# Side-chain swaps in a minibinder against the Clostridium novyi ribonuclease P protein

The binder covered a surface of the Clostridium novyi ribonuclease P protein component where a basic helix lay beside several strands. Arginines and lysines surrounded a patch of tyrosines and valines. All structures and binding effects here were model predictions, and experiments might show something different.

Target sequence: MKKNERIRKNIEFRRVYRRGKSYSNSLLVLYVFKNNNNVDTSRVGISVSKKVGNSVVRSRVKRLISESYRLNCSNIKEKYDLVFVARNKSKDKTYKEIEGSVTNLLKRAGLYN

Starting binder, 64 residues: SKVDQIIVLLEQYTAENADEIMGQILELFKQMMIEAESEEEMQRAIRTYEETLETVDELDEAMQ

The predicted pose of the binder on its target:
């Protein structure tokens, strides 16, 4: 995922939490906020709490969510800020299970063109 | 308070209403973020939310 397509600053996460709509399943929560300041793209933030596991586990979960989005975002509406929050069950899941959770939320949020 | 409302929701949490309760918790978190006026209040809201998600996950595990 390109650097300018990633949300990294705390203030940006908080804005999405505060103003966005939320969707959830057993593995993830997704927040969706329309941000007209984004130029021809949508941006993604990923939050994995310490309860999910140690730094190795959290990095793996974050990578699986990031890759799931990257490989499934070619037809995603632009000018959105998206934040995925990992739930505890995500720590033991395969790529395919995480991918299914990510695409389920993107579809429920109406983000595919 | 929003924290008190979350506690009541967690006490009502069952396998049958899990999706509904989660939706209400997420809405309360959004309201807490809207109402936060300082960095301290913002951090407290996020901490409460993270702890609530952990509790929900623990409840889900206990019902298996």
């Amino acid at each position: 995922m390109k650097k300018n397509e990633r949300i990294r600053k705390n203030i940006e996460f908080r804005r999405v939490y505060r103003r966005g709509k939320s969707y959830s399943n057993s593995l993830l929560v997704l927040y969706v906020f329309k941000n007209n300041n984004n130029v021809d793209t949508s941006r993604v933030g990923i939050s994995v709490s310490k309860k999910v596991g140690n730094s190795v586990v959290r990095s793996r979960v974050k990578r699986l969510i990031s890759e799931s989005y990257r490989l499934n975002c070619s037809n995603i509406k632009e000018k959105y800020d998206l934040v995925f929050v990992a739930r505890n069950k995500s720590k033991d899941k395969t790529y395919k299970e995480i991918e299914g959770s990510v695409t389920n939320l993107l579809k429920r949020a109406g983000l595919y063109n | 308070s929003k924290v008190d409302q979350i506690i009541v929701l967690l006490e009502q949490y069952t396998a049958e209403n899990a999706d509904e309760i989660m939706g209400q918790i997420l809405e309360l978190f959004k309201q807490m973020m809207i109402e936060a006026e300082s960095e301290e209040e913002m951090q407290r809201a996020i901490r409460t939310y993270e702890e609530t998600l952990e509790t929900v996950d623990e409840l889900d595990e206990a019902m298996q």

The binder initially met this surface with its second and third helices. Each step was compared with the parent sequence, meaning the best design up to that point. All swaps were in the binder.

## Methionine 33 to alanine, glutamate 58 to aspartate

The predicted outcome of methionine 33 to alanine with glutamate 58 to aspartate was a large loss of binding. Met33 had rested against target Arg14, Tyr17 and Arg18, while Glu58 had no stable contact. The variant could not be placed reliably. Losing methionine's long, nonpolar side chain was the likelier cause, though neither swap was tried alone.

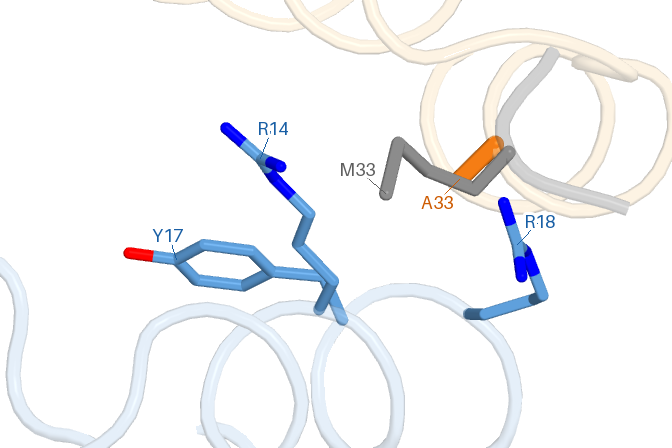
Methionine 33 to alanine beside target Arg14, Tyr17 and Arg18, with the old side chain gray, the new one orange and target residues blue. In every panel, a dashed line is a polar contact in that particular model; only those that persist from model to model count as bonds in the text.

## Phenylalanine 29 to leucine, isoleucine 34 to valine

The binder with phenylalanine 29 to leucine and isoleucine 34 to valine was expected to bind less avidly than the parent sequence. Leu29 lost the ring's packing against target Tyr17 and Tyr31. Val34 touched target Arg18 but lacked the earlier backbone hydrogen bond. Binder Tyr49 also lost its hydrogen bond to target Tyr31, and new contacts elsewhere apparently did not compensate.

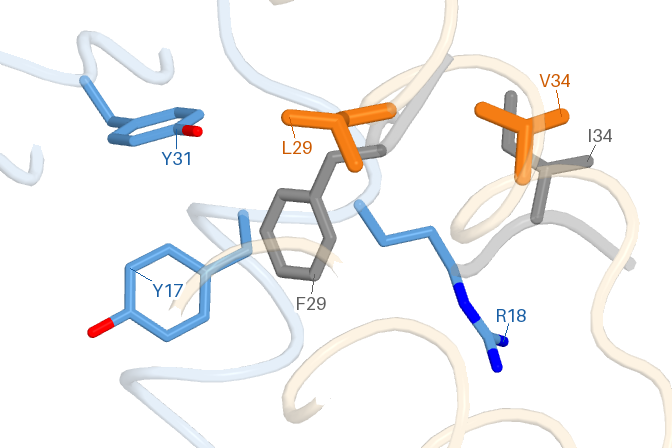
Phenylalanine 29 to leucine and isoleucine 34 to valine, with target Tyr17, Arg18 and Tyr31.

## Threonine 52 to serine

Upon swapping threonine 52 to serine, the complex was predicted to form far less readily, and no dependable pose emerged. Thr52, in the third helix, had made no lasting contact with the target, so the contacts did not explain the loss.

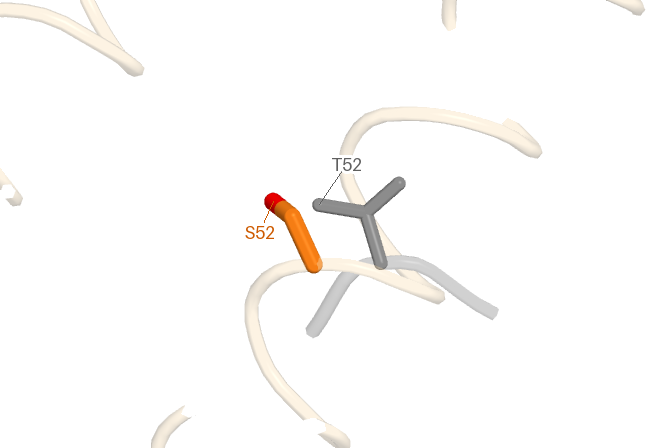
Threonine 52 to serine, with no target residue near enough to draw.

## Lysine 30 to proline, glutamate 39 to arginine

With lysine 30 to proline and glutamate 39 to arginine, the modelled interaction was strongly disfavoured. Lys30 had lain against target Arg18, and Glu39 had formed a salt bridge with target Arg14. Either swap could have explained the now uncertain pose: proline disrupts helices, and arginine would repel that former partner.

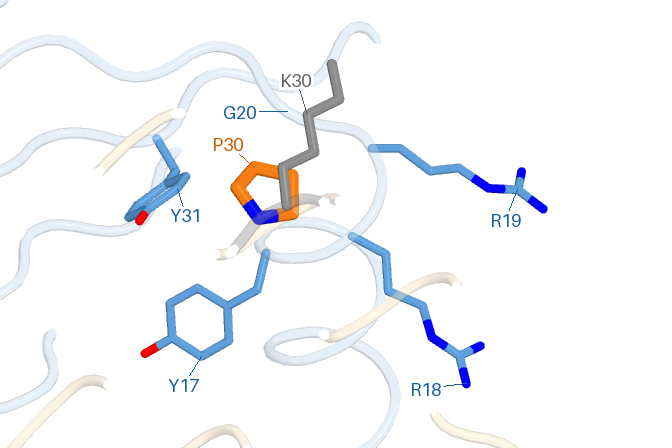
Lysine 30 to proline, with target Tyr17, Arg18, Arg19, Gly20 and Tyr31.

## Alanine 18 to serine, tyrosine 49 to arginine

When alanine 18 to serine and tyrosine 49 to arginine were applied, predicted binding went up sharply. Binder position 18 had no stable target contact before or after. Tyr49 had packed against and hydrogen-bonded to target Tyr31, whereas Arg49 hydrogen-bonded to both Tyr17 and Tyr31 and lay against target Tyr17 and Val85.

Arginine's long stem and polar tip plausibly suited this mix of nonpolar surface and hydroxyl groups, although the swap was not isolated. Binder Lys30 also reached target Arg19 and the Gly20 backbone, while binder Leu26 and Phe29 lost packing. Both swaps entered the parent sequence.

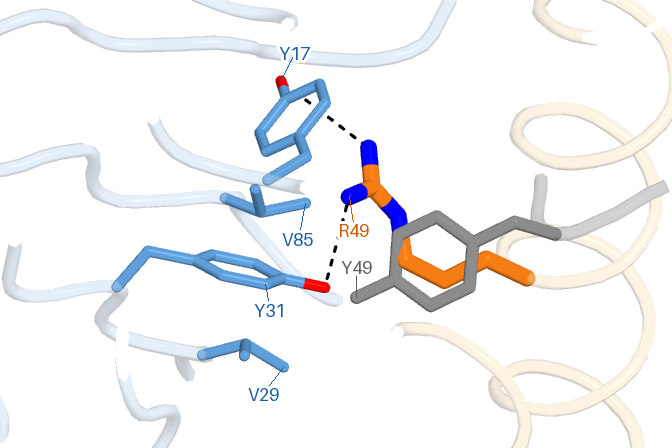
Tyrosine 49 to arginine among target Tyr17, Val29, Tyr31 and Val85.

## Arginine 49 to lysine, glutamate 54 to arginine

With arginine 49 to lysine and glutamate 54 to arginine in place, the binder fell far below the parent sequence in predicted binding. It took a different pose, with Lys49 bonding to the backbone of target Tyr17 and Gly20. Arg54 lost glutamate's salt bridge to target Lys51. Keeping a positive charge at position 49 did not preserve the arrangement in this pairing.

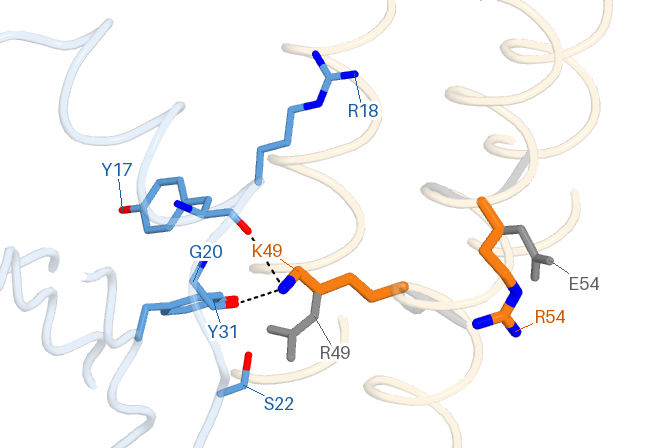
Arginine 49 to lysine and glutamate 54 to arginine, with the old binder overlaid on the new pose near target Tyr17, Arg18, Gly20, Ser22 and Tyr31.

## Glutamate 39 to tryptophan, valine 56 to tyrosine

The computed outcome of glutamate 39 to tryptophan with valine 56 to tyrosine was a large loss of binding. Trp39 only brushed target Arg14, while position 56 grazed target Arg87 with either side chain. The lost salt bridge to Arg14 probably mattered, despite a new one between binder Asp60 and target Lys89.

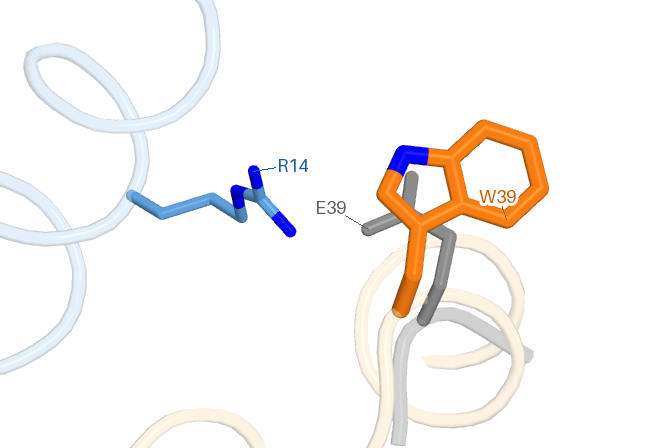
Glutamate 39 to tryptophan beside target Arg14.

## Leucine 26 to phenylalanine, arginine 49 to threonine

The binder with leucine 26 to phenylalanine and arginine 49 to threonine was predicted to bind much less avidly, and its placement was unresolved. Leu26 had skimmed target Ser22, Ser24 and Val29. Threonine was probably too short to reach both target tyrosines as Arg49 had, though the larger ring at position 26 could also have interfered.

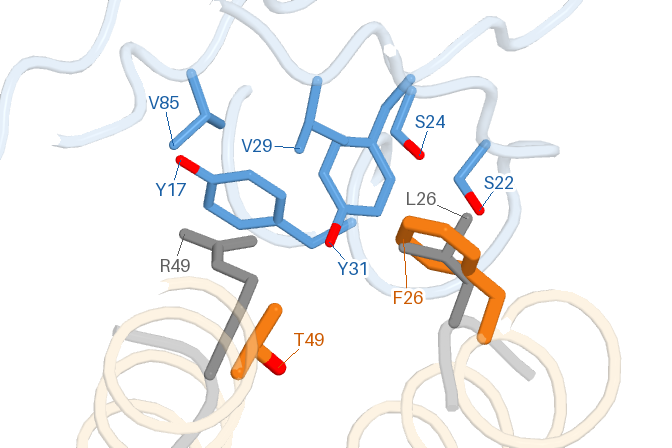
Leucine 26 to phenylalanine and arginine 49 to threonine, with target Tyr17, Ser22, Ser24, Val29, Tyr31 and Val85.

## Glutamine 43 to leucine, leucine 53 to phenylalanine

Upon swapping glutamine 43 to leucine and leucine 53 to phenylalanine, the modelled complex formed much less readily. Gln43 had no persistent target contact, but Leu53 had fitted against target Val29 and Arg87. A rigid ring might have crowded that space, although no trustworthy pose was available to show it.

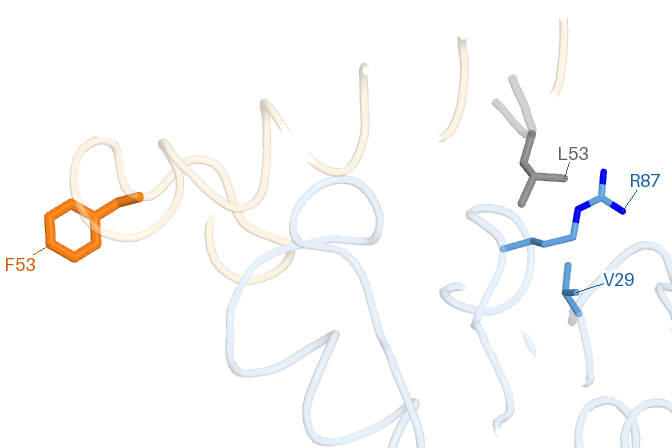
Leucine 53 to phenylalanine, overlaid on the earlier pose beside target Val29 and Arg87.

## Leucine 26 to asparagine

Under leucine 26 to asparagine, interaction was predicted to be heavily disfavoured, with no settled pose. Leu26's light contacts with target Ser22, Ser24 and Val29 hardly explained so large an effect. Leucine might have supported the binder's own fold, as it favours helices much more than asparagine does.

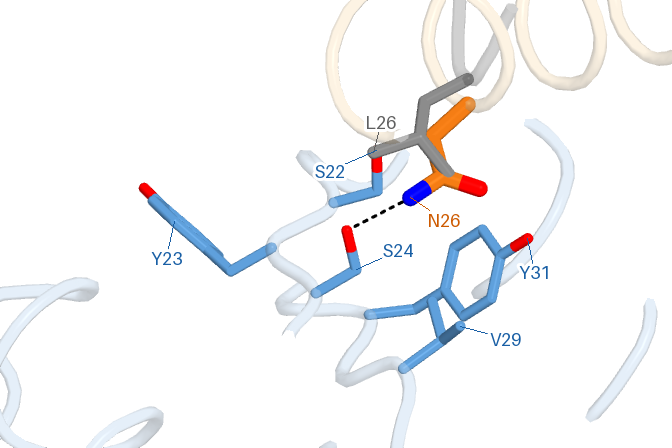
Leucine 26 to asparagine near target Ser22, Tyr23, Ser24, Val29 and Tyr31.

## Isoleucine 34 to tryptophan

When isoleucine 34 to tryptophan was applied, predicted binding dropped steeply. Ile34 had touched target Arg18; Trp34 touched both Arg18 and Arg19 and added a backbone hydrogen bond to Arg18. However, binder Lys30, one helical turn away, lost its contacts with target Arg18, Arg19 and Gly20. The bulky ring seemed to have displaced a more useful neighbour.

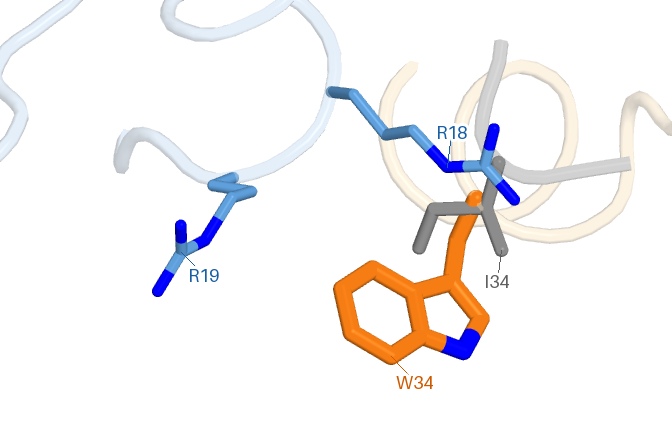
Isoleucine 34 to tryptophan against target Arg18 and Arg19.

## Glutamate 50 to lysine, aspartate 57 to glutamate

With glutamate 50 to lysine and aspartate 57 to glutamate in place, the binder was expected to underperform the parent sequence by a wide margin. Glu50 had rested on target Ser49, and Asp57 had paired with target Arg87 and touched Lys89. The pose changed, and neither replacement held a contact. Charge reversal near a basic surface, or the longer acid's geometry, could have been responsible.

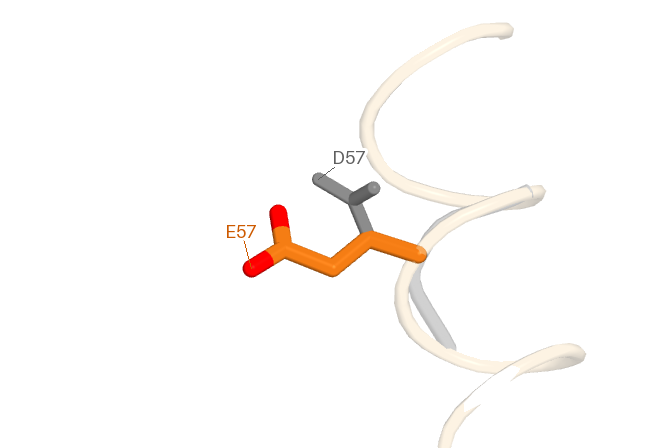
Aspartate 57 to glutamate, with the old binder overlaid on the new pose and no target residue near enough to draw.

## Arginine 49 to tryptophan, aspartate 60 to tryptophan

The predicted outcome of arginine 49 to tryptophan with aspartate 60 to tryptophan was a severe loss of binding, leaving the pose uncertain. Tryptophan probably could not reproduce Arg49's bonds to target Tyr17 and Tyr31. The other swap removed an acid that had lightly touched target Arg87 and Lys89.

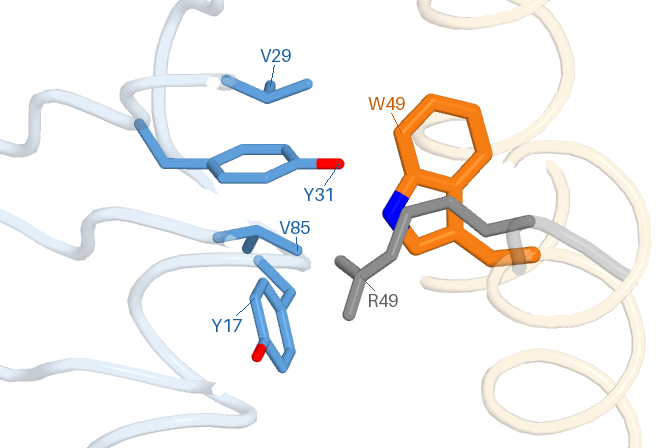
Arginine 49 to tryptophan among target Tyr17, Val29, Tyr31 and Val85.

## Leucine 26 to asparagine, lysine 30 to glutamate

The binder with leucine 26 to asparagine and lysine 30 to glutamate was predicted to bind far less avidly, and again could not be positioned reliably. Lys30 had packed against target Arg18 and Arg19 and bonded to the Gly20 backbone. An acid near those arginines offered no rescue, but Asn26 alone had already caused a large loss, leaving glutamate's own effect unknown.

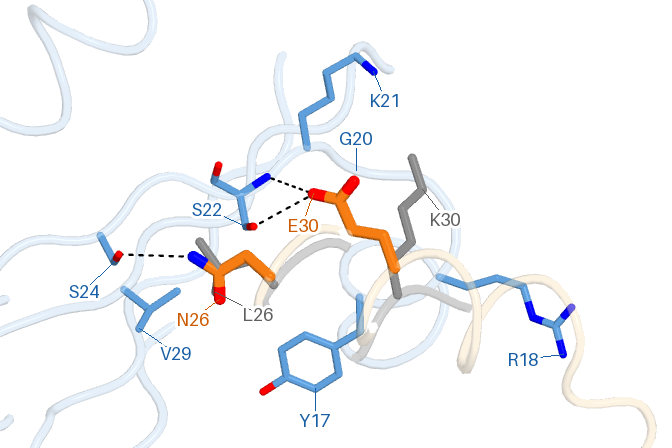
Leucine 26 to asparagine and lysine 30 to glutamate, with target Tyr17, Arg18, Gly20, Lys21, Ser22, Ser24 and Val29.

## Glutamate 39 to aspartate

Upon swapping glutamate 39 to aspartate, the complex was predicted to form more readily. Both acids, in the third helix, made a salt bridge with target Arg14, so the contacts alone did not explain the gain. The shorter side chain might have held that bridge with less flexibility. Asp39 joined the parent sequence.

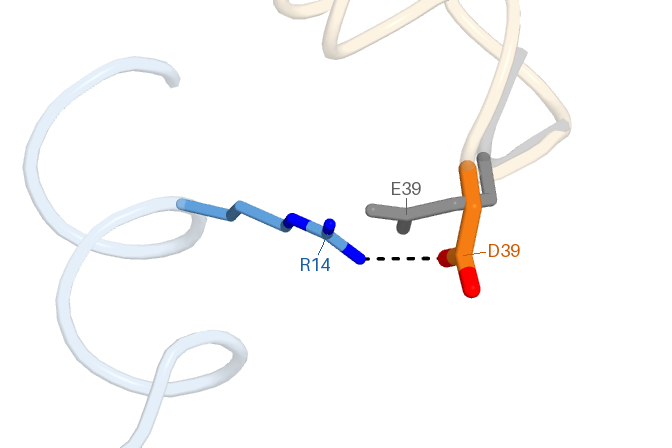
Glutamate 39 to aspartate beside target Arg14.

## Glutamate 51 to tyrosine, glutamate 61 to proline

With glutamate 51 to tyrosine and glutamate 61 to proline, the computed interaction was strongly disfavoured. Binder Glu51 had grazed target Lys51, and Glu61 had touched target Lys89. In a different pose, Tyr51 met target Asn10, Phe13, Ile46 and Ser47, while Pro61 made no stable contact. Removing two acids near target lysines, or disturbing the helix end with proline, might have unsettled the original arrangement.

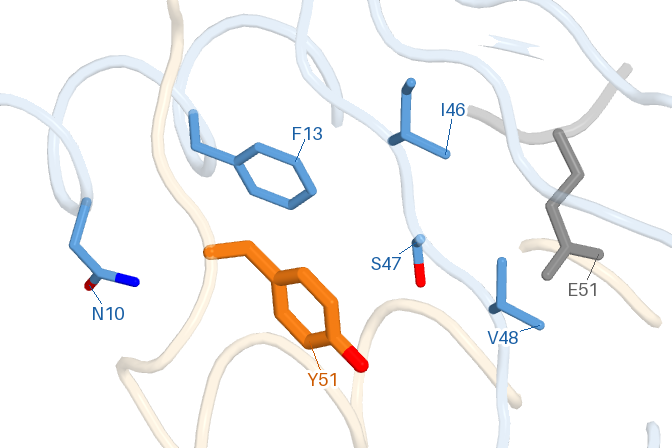
Glutamate 51 to tyrosine, with the old binder overlaid on the new pose near target Asn10, Phe13, Ile46, Ser47 and Val48.

## Glutamate 11 to glutamine, phenylalanine 29 to asparagine

When glutamate 11 to glutamine and phenylalanine 29 to asparagine were applied, predicted binding went up. Position 11, in the first helix, stayed clear of the interface. Asn29 only brushed target Tyr31, as Phe29 had by then, and binder Ala36 lost a backbone hydrogen bond to target Arg18.

These contacts did not account for the gain. Unlike the earlier leucine swap, this one removed a ring that had already lost most of its packing. Both swaps were carried forward.

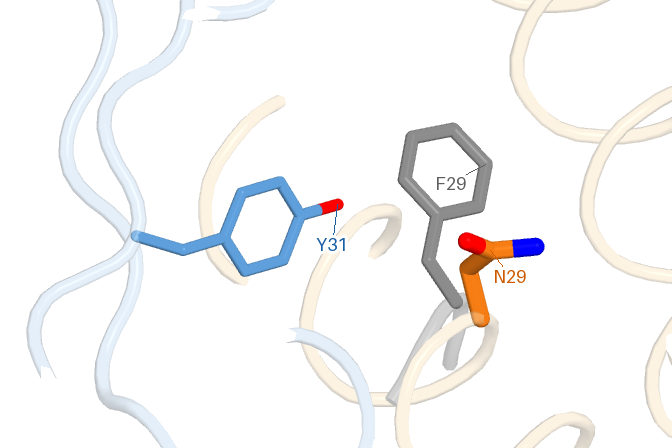
Phenylalanine 29 to asparagine beside target Tyr31.

## Arginine 49 to leucine

With arginine 49 to leucine in place, the binder greatly underperformed the parent sequence in predicted binding. Leu49 touched target Tyr31, but lost arginine's hydrogen bond to it and the packing against target Tyr17 and Val85. New packing by binder Leu26, Met42 and Glu54 did not compensate. This lone swap suggested that the site rewarded reach and hydrogen bonding together.

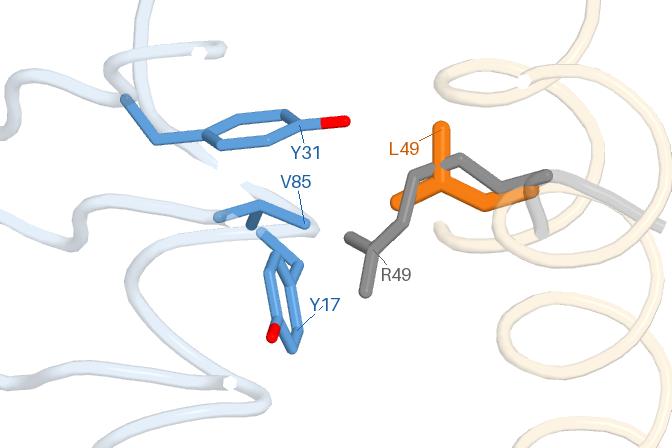
Arginine 49 to leucine among target Tyr17, Tyr31 and Val85.

## Lysine 30 to glutamine, arginine 49 to isoleucine

The modelled outcome of lysine 30 to glutamine with arginine 49 to isoleucine was a large loss of binding, without a credible pose. Glutamine might have been too short to bond to the target's Gly20 backbone as lysine had. Isoleucine, like leucine, offered no side-chain hydrogen bond to target Tyr31.

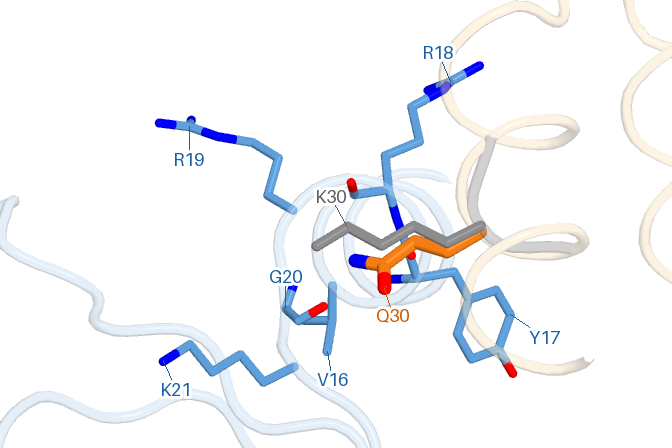
Lysine 30 to glutamine, overlaid on the earlier pose near target Val16, Tyr17, Arg18, Arg19, Gly20 and Lys21.

## The resulting binder and the target's preferences

The best design carried five swaps: glutamate 11 to glutamine, alanine 18 to serine, phenylalanine 29 to asparagine, glutamate 39 to aspartate and tyrosine 49 to arginine. It was predicted to bind far better than the starting binder, with a confidently modelled interface.

Final binder: SKVDQIIVLLQQYTAENSDEIMGQILELNKQMMIEAESDEEMQRAIRTREETLETVDELDEAMQ

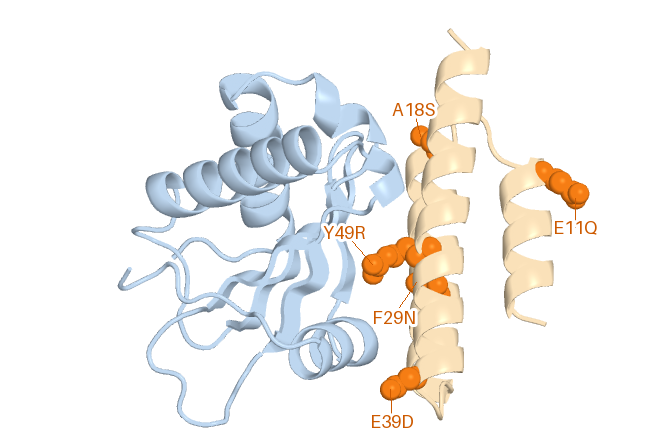
The whole final complex, with the target pale blue, the binder pale orange and side chains that differ from the start as orange spheres.

The predictions favoured a long hydrogen-bond donor at binder position 49, where arginine lay against target Tyr17 and Val85 and bonded to Tyr31. They also favoured acids facing the basic rim: binder Asp39, Glu54 and Asp57 paired with target Arg14, Lys51 and Arg87, respectively. Of these, only position 39 was changed alone, and aspartate beat glutamate there.

Along the target's basic helix, the favoured design used binder Lys30 to reach the Gly20 backbone, and nonpolar Met33, Ile34, Met42 and Ile46 to cover target Arg14, Tyr17 and Arg18. Binder Leu53 covered target Val29, and binder Glu50 rested on target Ser49 and Lys51.

Single swaps argued against leucine at position 49, tryptophan at 34, asparagine at 26 and serine at 52, the last two despite little or no target contact. Paired swaps, less conclusively, argued against helix prolines, added bulky rings and reversed charges on the acids facing the target.